User: The target is the DAGKc domain of Arabidopsis thaliana sphingosine kinase 2.

Target sequence: GRPKRLLVFVNPFGGKKSAREIFVKEVKPLFEDADVQLEIQETKYQLHAKEFVKSMDVSKYDGIVCVSGDGILVEVVNGLLERADWRNALKLPIGMVPAGTGNGMIKSLLDTVGLRCCANSATISIIRGHKRSVDVATIAQGN

Starting binder: QDEVDPKERFKGPIRRLRDGNLSYEIDPKKQTITFRRKSDGKEIEIDFDNIRMREARFYLAGDDEDDDLLLPLNFLAEQRFQ

Predicted structure:
Amino acid sequence: GRPKRLLVFVNPFGGKKSAREIFVKEVKPLFEDADVQLEIQETKYQLHAKEFVKSMDVSKYDGIVCVSGDGILVEVVNGLLERADWRNALKLPIGMVPAGTGNGMIKSLLDTVGLRCCANSATISIIRGHKRSVDVATIAQGN
Amino acid sequence: QDEVDPKERFKGPIRRLRDGNLSYEIDPKKQTITFRRKSDGKEIEIDFDNIRMREARFYLAGDDEDDDLLLPLNFLAEQRFQ
Repeated sequence: GRPKRLLVFVNPFGGKKSAREIFVKEVKPLFEDADVQLEIQETKYQLHAKEFVKSMDVSKYDGIVCVSGDGILVEVVNGLLERADWRNALKLPIGMVPAGTGNGMIKSLLDTVGLRCCANSATISIIRGHKRSVDVATIAQGN
Repeated sequence: QDEVDPKERFKGPIRRLRDGNLSYEIDPKKQTITFRRKSDGKEIEIDFDNIRMREARFYLAGDDEDDDLLLPLNFLAEQRFQ
């Protein structure tokens, strides 16, 4: 089969100087050693990741990886949900790699499945490719 | 299954967010989910009728049938803009 191709979002901002450093030093080399092809998007502004996944060609990727931040994770999921083809788009697996701070929800989800919260272990888990369902919930507003 | 019916998915109390700023508890008899914010102890009780749930795929180990995992997007978005 062909090499896996993953879309990766990395937030270089937010007072988290180590997030990009952790990606470059620890995460990226692991994916490359596993022959995983990466399309890297360094987020440049709030909602960057959301707008990207909302309009992207889903068929280009085997999965999405959020390196650092509950915020990027929320943007990615919301962007997929806002697509006309969201039923197909939500089948694209989403990976989470904690780096720096702001990973409370990410850490809670990883802890629930028994994975200690570090960038190396999370990356290796994504490489192994095990997937499971997560219910994503939005609160319906009268607006 | 793309849309998820909370009435069919939740049959007893389920707690999934343990170490973040947000916890929740599900009451199947009332058909509600109560979110609690750890920082100030504030609680919000939401009827199942006001929740839209959809099934996503994550790179996580385990079987789909082992545990139900819930990601409450609205509260996470609010925390991001603190």

Model: Every structure and effect on binding described here comes from computation, not experiment.

User: With the starting binder as the reference, is binding better after L60->F/N74->D, or not?

Model: Not better; it is predicted to be about the same, so the reference stays. In a binder loop, F60 keeps leucine's contacts with target M96 and R132 and adds V113 and V134. In the binder's second helix, D74 trades target T138 and I139 for M105.

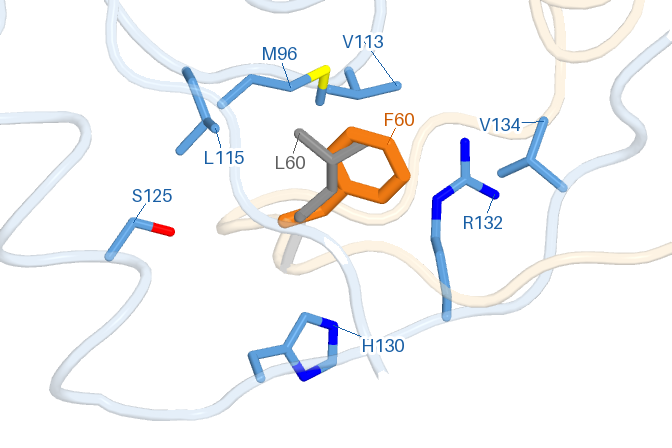
L60->F, with the old side chain gray, the new one orange, and target residues including M96, V113, R132 and V134 blue. Each close-up shows one of several predicted models, with close polar atoms joined by dashes; some don't hold up in repeat predictions, and the text doesn't count them.

User: Is the R9->N/A61->Y/L71->M variant a weaker or stronger partner?

Model: Far weaker, the prediction suggests. In the reference, binder R9 forms a salt bridge with target D135, which neutral asparagine cannot, and binder L71 rests against target M105 and V136. The variant has no reliable modelled pose, so contacts cannot say which mutation is responsible.

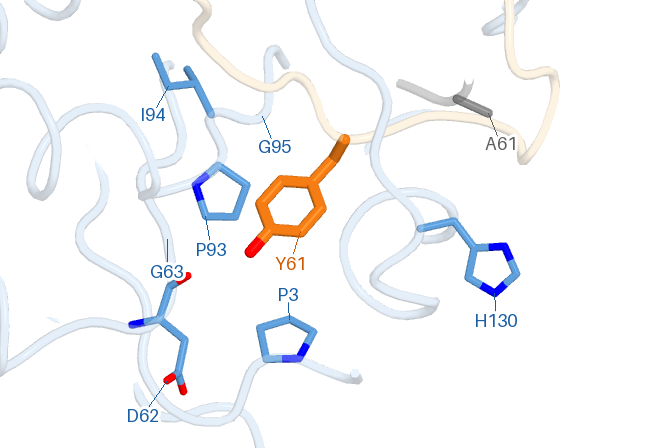
A61->Y, with the old binder overlaid on the new pose, near target D62, P93 and H130.

User: If the reference acquires E55->R/A61->G/D67->A, which way would binding move?

Model: Upward, by prediction, and this becomes the reference. On the binder strand that pairs with the target, R55 stays against target S133 and gains a salt bridge to D135. Binder A67 also meets target S133, while binder G61 makes little contact. Removing two acids near an aspartate plausibly helps, though no mutation is tested alone.

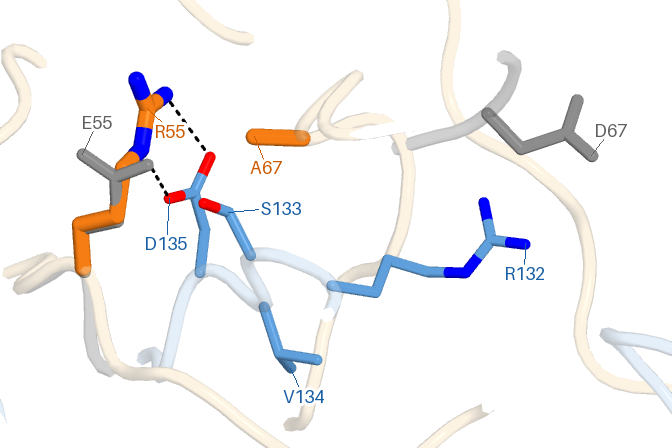
E55->R/D67->A beside target R132, S133, V134 and D135.

User: Where does R9->K land relative to the reference?

Model: Above it in predicted binding, so it is carried forward. Lysine, in the binder's first helix, keeps the salt bridge to target D135, so that contact does not explain the gain. Changes elsewhere may contribute, including a salt bridge from binder D2 to target R87.

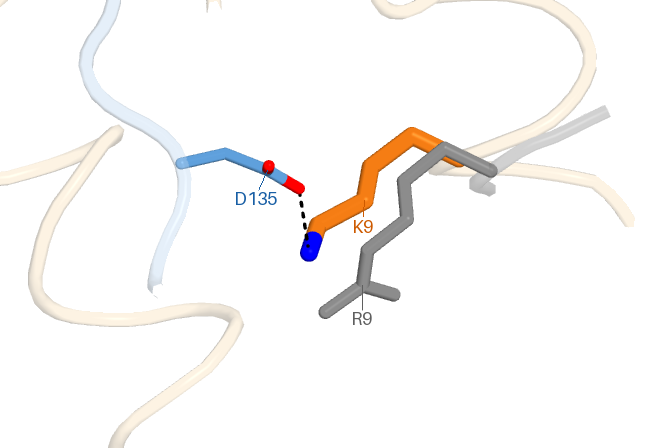
R9->K beside target D135.

User: Does N50->D/L60->I favour binding or disfavour it?

Model: Neither, it seems from the prediction. Binder D50 keeps the backbone hydrogen bond to target A140, which needs no particular side chain. Binder I60 retains target M96 and gains V113, but loses H130 and R132.

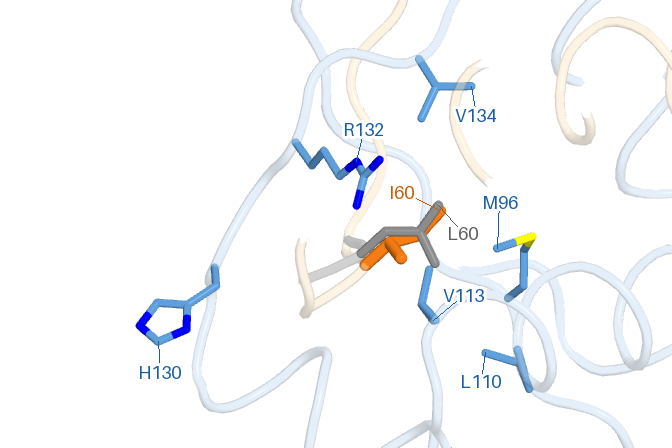
L60->I among target M96, V113, H130 and R132.

User: Is binding better after R52->Q/Q79->N, or not?

Model: No, it is predicted to be worse. Binder Q52 preserves the strand's backbone pairing with target T138. In the second helix, binder Q79 hydrogen-bonds to the backbone of target A137 and I139, whereas N79 makes no lasting contact. Asparagine may be too short, though this trial does not separate the mutations.

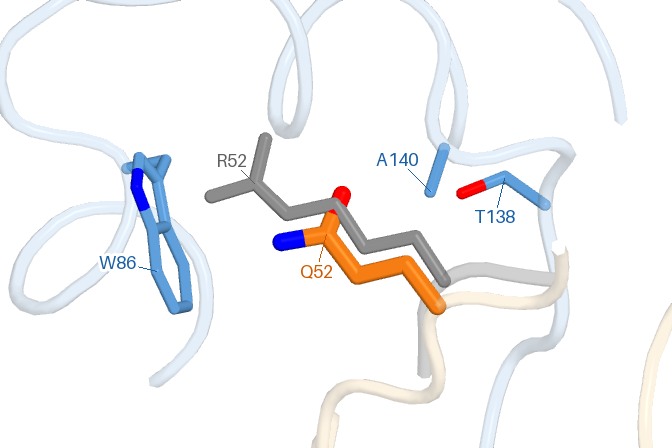
R52->Q near target W86, T138 and A140.

User: Is the R57->M variant a weaker or stronger partner?

Model: Apparently neither, as modelled. This binder strand residue loses its contacts with target K91 and S133 but keeps its backbone bonds to L90 and I94 and still lies against P93, K131 and R132. Its charge therefore seems dispensable.

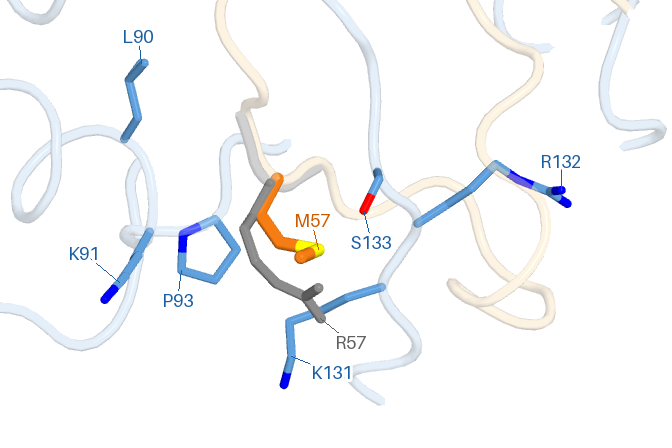
R57->M among target L90, K91, P93 and K131.

User: If the reference acquires I46->W/G61->D, which way would binding move?

Model: Downward, the prediction says. Binder W46 adds target A137 to its contact with I139. Binder D61 swaps a backbone bond to target R132 for one to S125 and forms a salt bridge with R128. These local gains do not explain the decline, although some contacts elsewhere disappear.

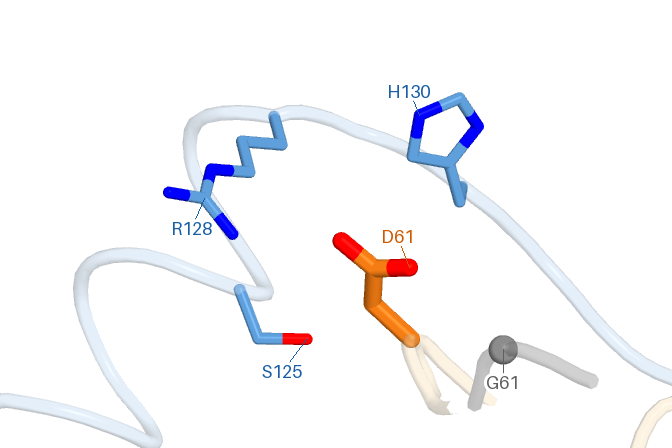
G61->D beside target S125, R128 and H130.

User: Where does L76->M land relative to the reference?

Model: Below it in predicted binding. In the second helix, binder L76 sits against target A137 and T138, while methionine meets target N78, T138 and I139. Branched leucine may fit this strand surface better than a longer, more flexible chain.

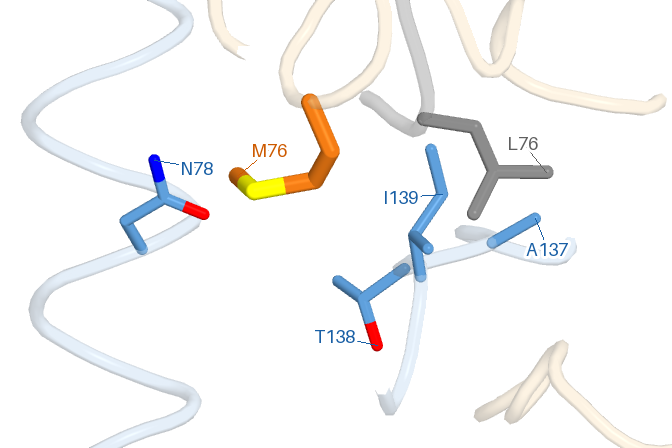
L76->M, with the old binder overlaid on the new pose, near target N78, A137, T138 and I139.

User: Does R54->M/P72->N favour binding or disfavour it?

Model: It is predicted to disfavour it. Binder M54 keeps target L81 and W86 and adds L90 and T138. Binder N72 replaces proline's packing against target D135 with hydrogen bonds to the backbone there. Neither change obviously explains the drop, but binder D2 loses its salt bridge and binder F58 loses target M96.

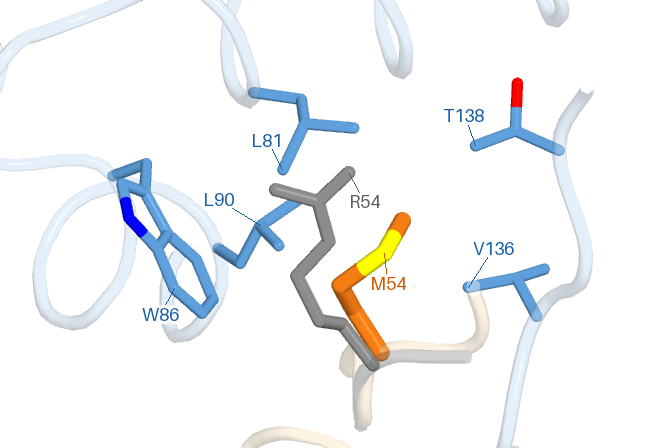
R54->M among target L81, W86, L90 and T138.

User: Is the D2->K variant a weaker or stronger partner?

Model: Weaker, it appears from the prediction. Near the binder's N-terminus, D2 lies against target W86 and forms a salt bridge with R87; lysine only grazes W86. Reversing the charge probably costs this attraction, and binder R57 also loses several contacts.

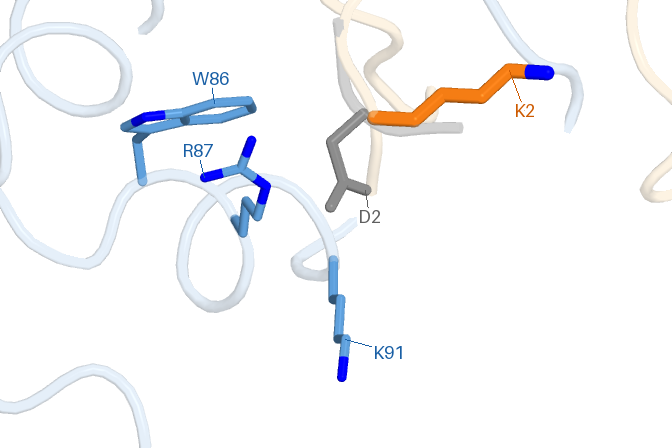
D2->K near target W86, R87 and K91.

User: If the reference acquires R54->F/L60->Y/R80->T, which way would binding move?

Model: Probably nowhere; computed binding stays flat. Binder F54 covers target L81 and W86 as arginine does, suggesting that packing matters more than charge there. Binder Y60 exchanges target M96 for L109, V113 and V134, while binder T80 largely lets go of target I139. Gains and losses may cancel.

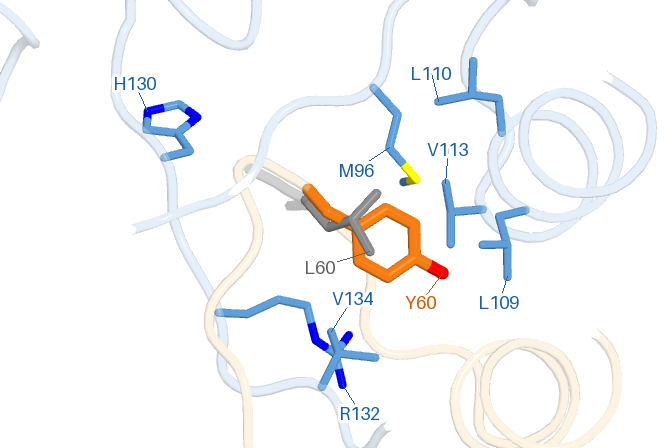
L60->Y among target M96, L109, V113 and V134.

User: Where does Y59->W/P72->L/N74->S land relative to the reference?

Model: On par, by prediction. Binder W59 occupies tyrosine's site around target P93, I126 and K131, also reaching P3, L6 and G63. Binder L72 adds target A137, and binder S74 keeps target M105. The extra contact brings no net benefit.

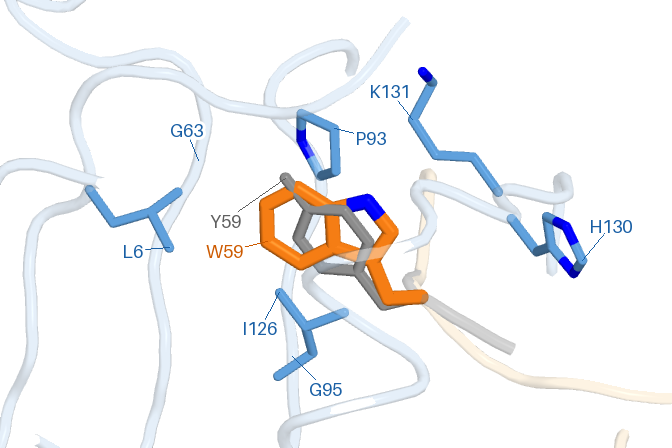
Y59->W among target L6, G63, P93, I126 and K131.

User: Does F75->W favour binding or disfavour it?

Model: It disfavours it, as modelled. From the second helix, binder F75 nestles among target L73, V74, V77, M105 and V136. Tryptophan retains only V74, which suggests its larger ring does not fit this hydrophobic pocket.

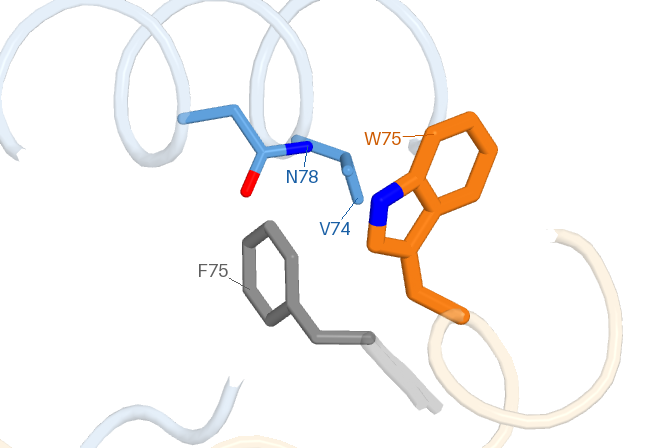
F75->W, with the old binder overlaid on the new pose, near target V74 and N78.

User: Is binding better after D63->E/E78->N, or not?

Model: Slightly better in the prediction, yes, and this becomes the reference. Binder E78 touches target V74 but sits near the like charge of target D70; neutral asparagine meets target M105 instead. Relieving that repulsion may help. Binder E63 has no stable target contact, though its contribution cannot be excluded.

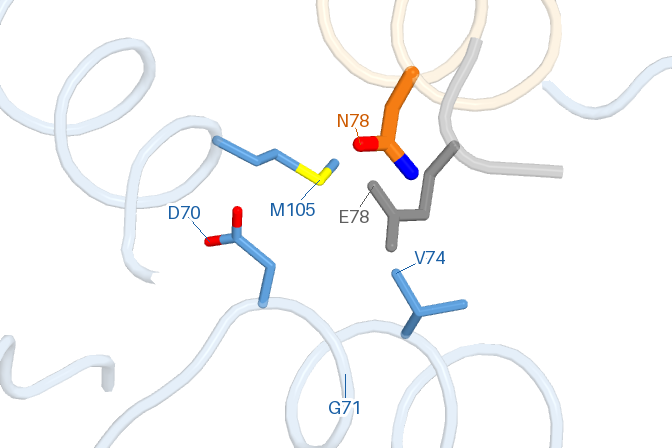
E78->N near target D70, V74 and M105.

User: Which design ranks highest overall?

Model: The one carrying R9->K/E55->R/A61->G/D63->E/D67->A/E78->N, which is predicted to bind far better than the starting binder.

Its sequence: QDEVDPKEKFKGPIRRLRDGNLSYEIDPKKQTITFRRKSDGKEIEIDFDNIRMRRARFYLGGEDEDADLLLPLNFLANQRFQ

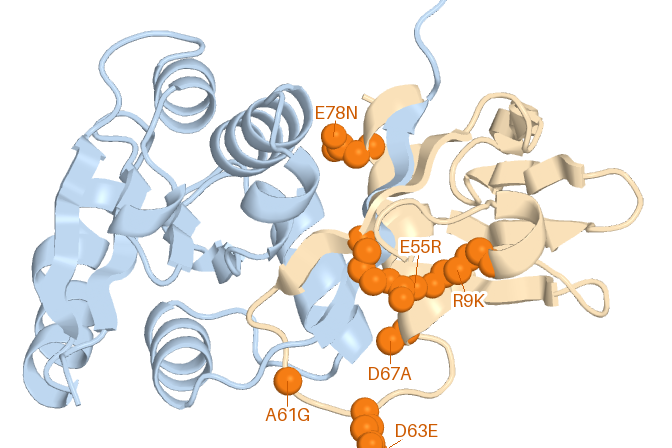
The final complex, with the target pale blue, the binder pale orange, and side chains that differ from the start as orange spheres.

User: What does this target want from a binder?

Model: The predictions favour a binder strand, residues 52 to 58, whose backbone pairs with target R132 to T138, with hydrophobic packing alongside. Binder F58 meets target I94 and M96, and an aromatic at binder position 59 covers target P93 and I126. On the second helix, they favour phenylalanine at 75 against target V77 and M105, leucine at 76, and possibly glutamine at 79 to reach the target backbone.

They also favour complementary charges: binder K9 and probably R55 near target D135, binder D2 near target R87, and perhaps a neutral binder residue 78 near target D70. Binder position 57 tolerates methionine, and 60 appears to accept several large hydrophobic or aromatic side chains.

In the binder, the predictions argue against lysine at 2, tryptophan at 75 and methionine at 76, and against assuming that a larger side chain or an added contact improves binding.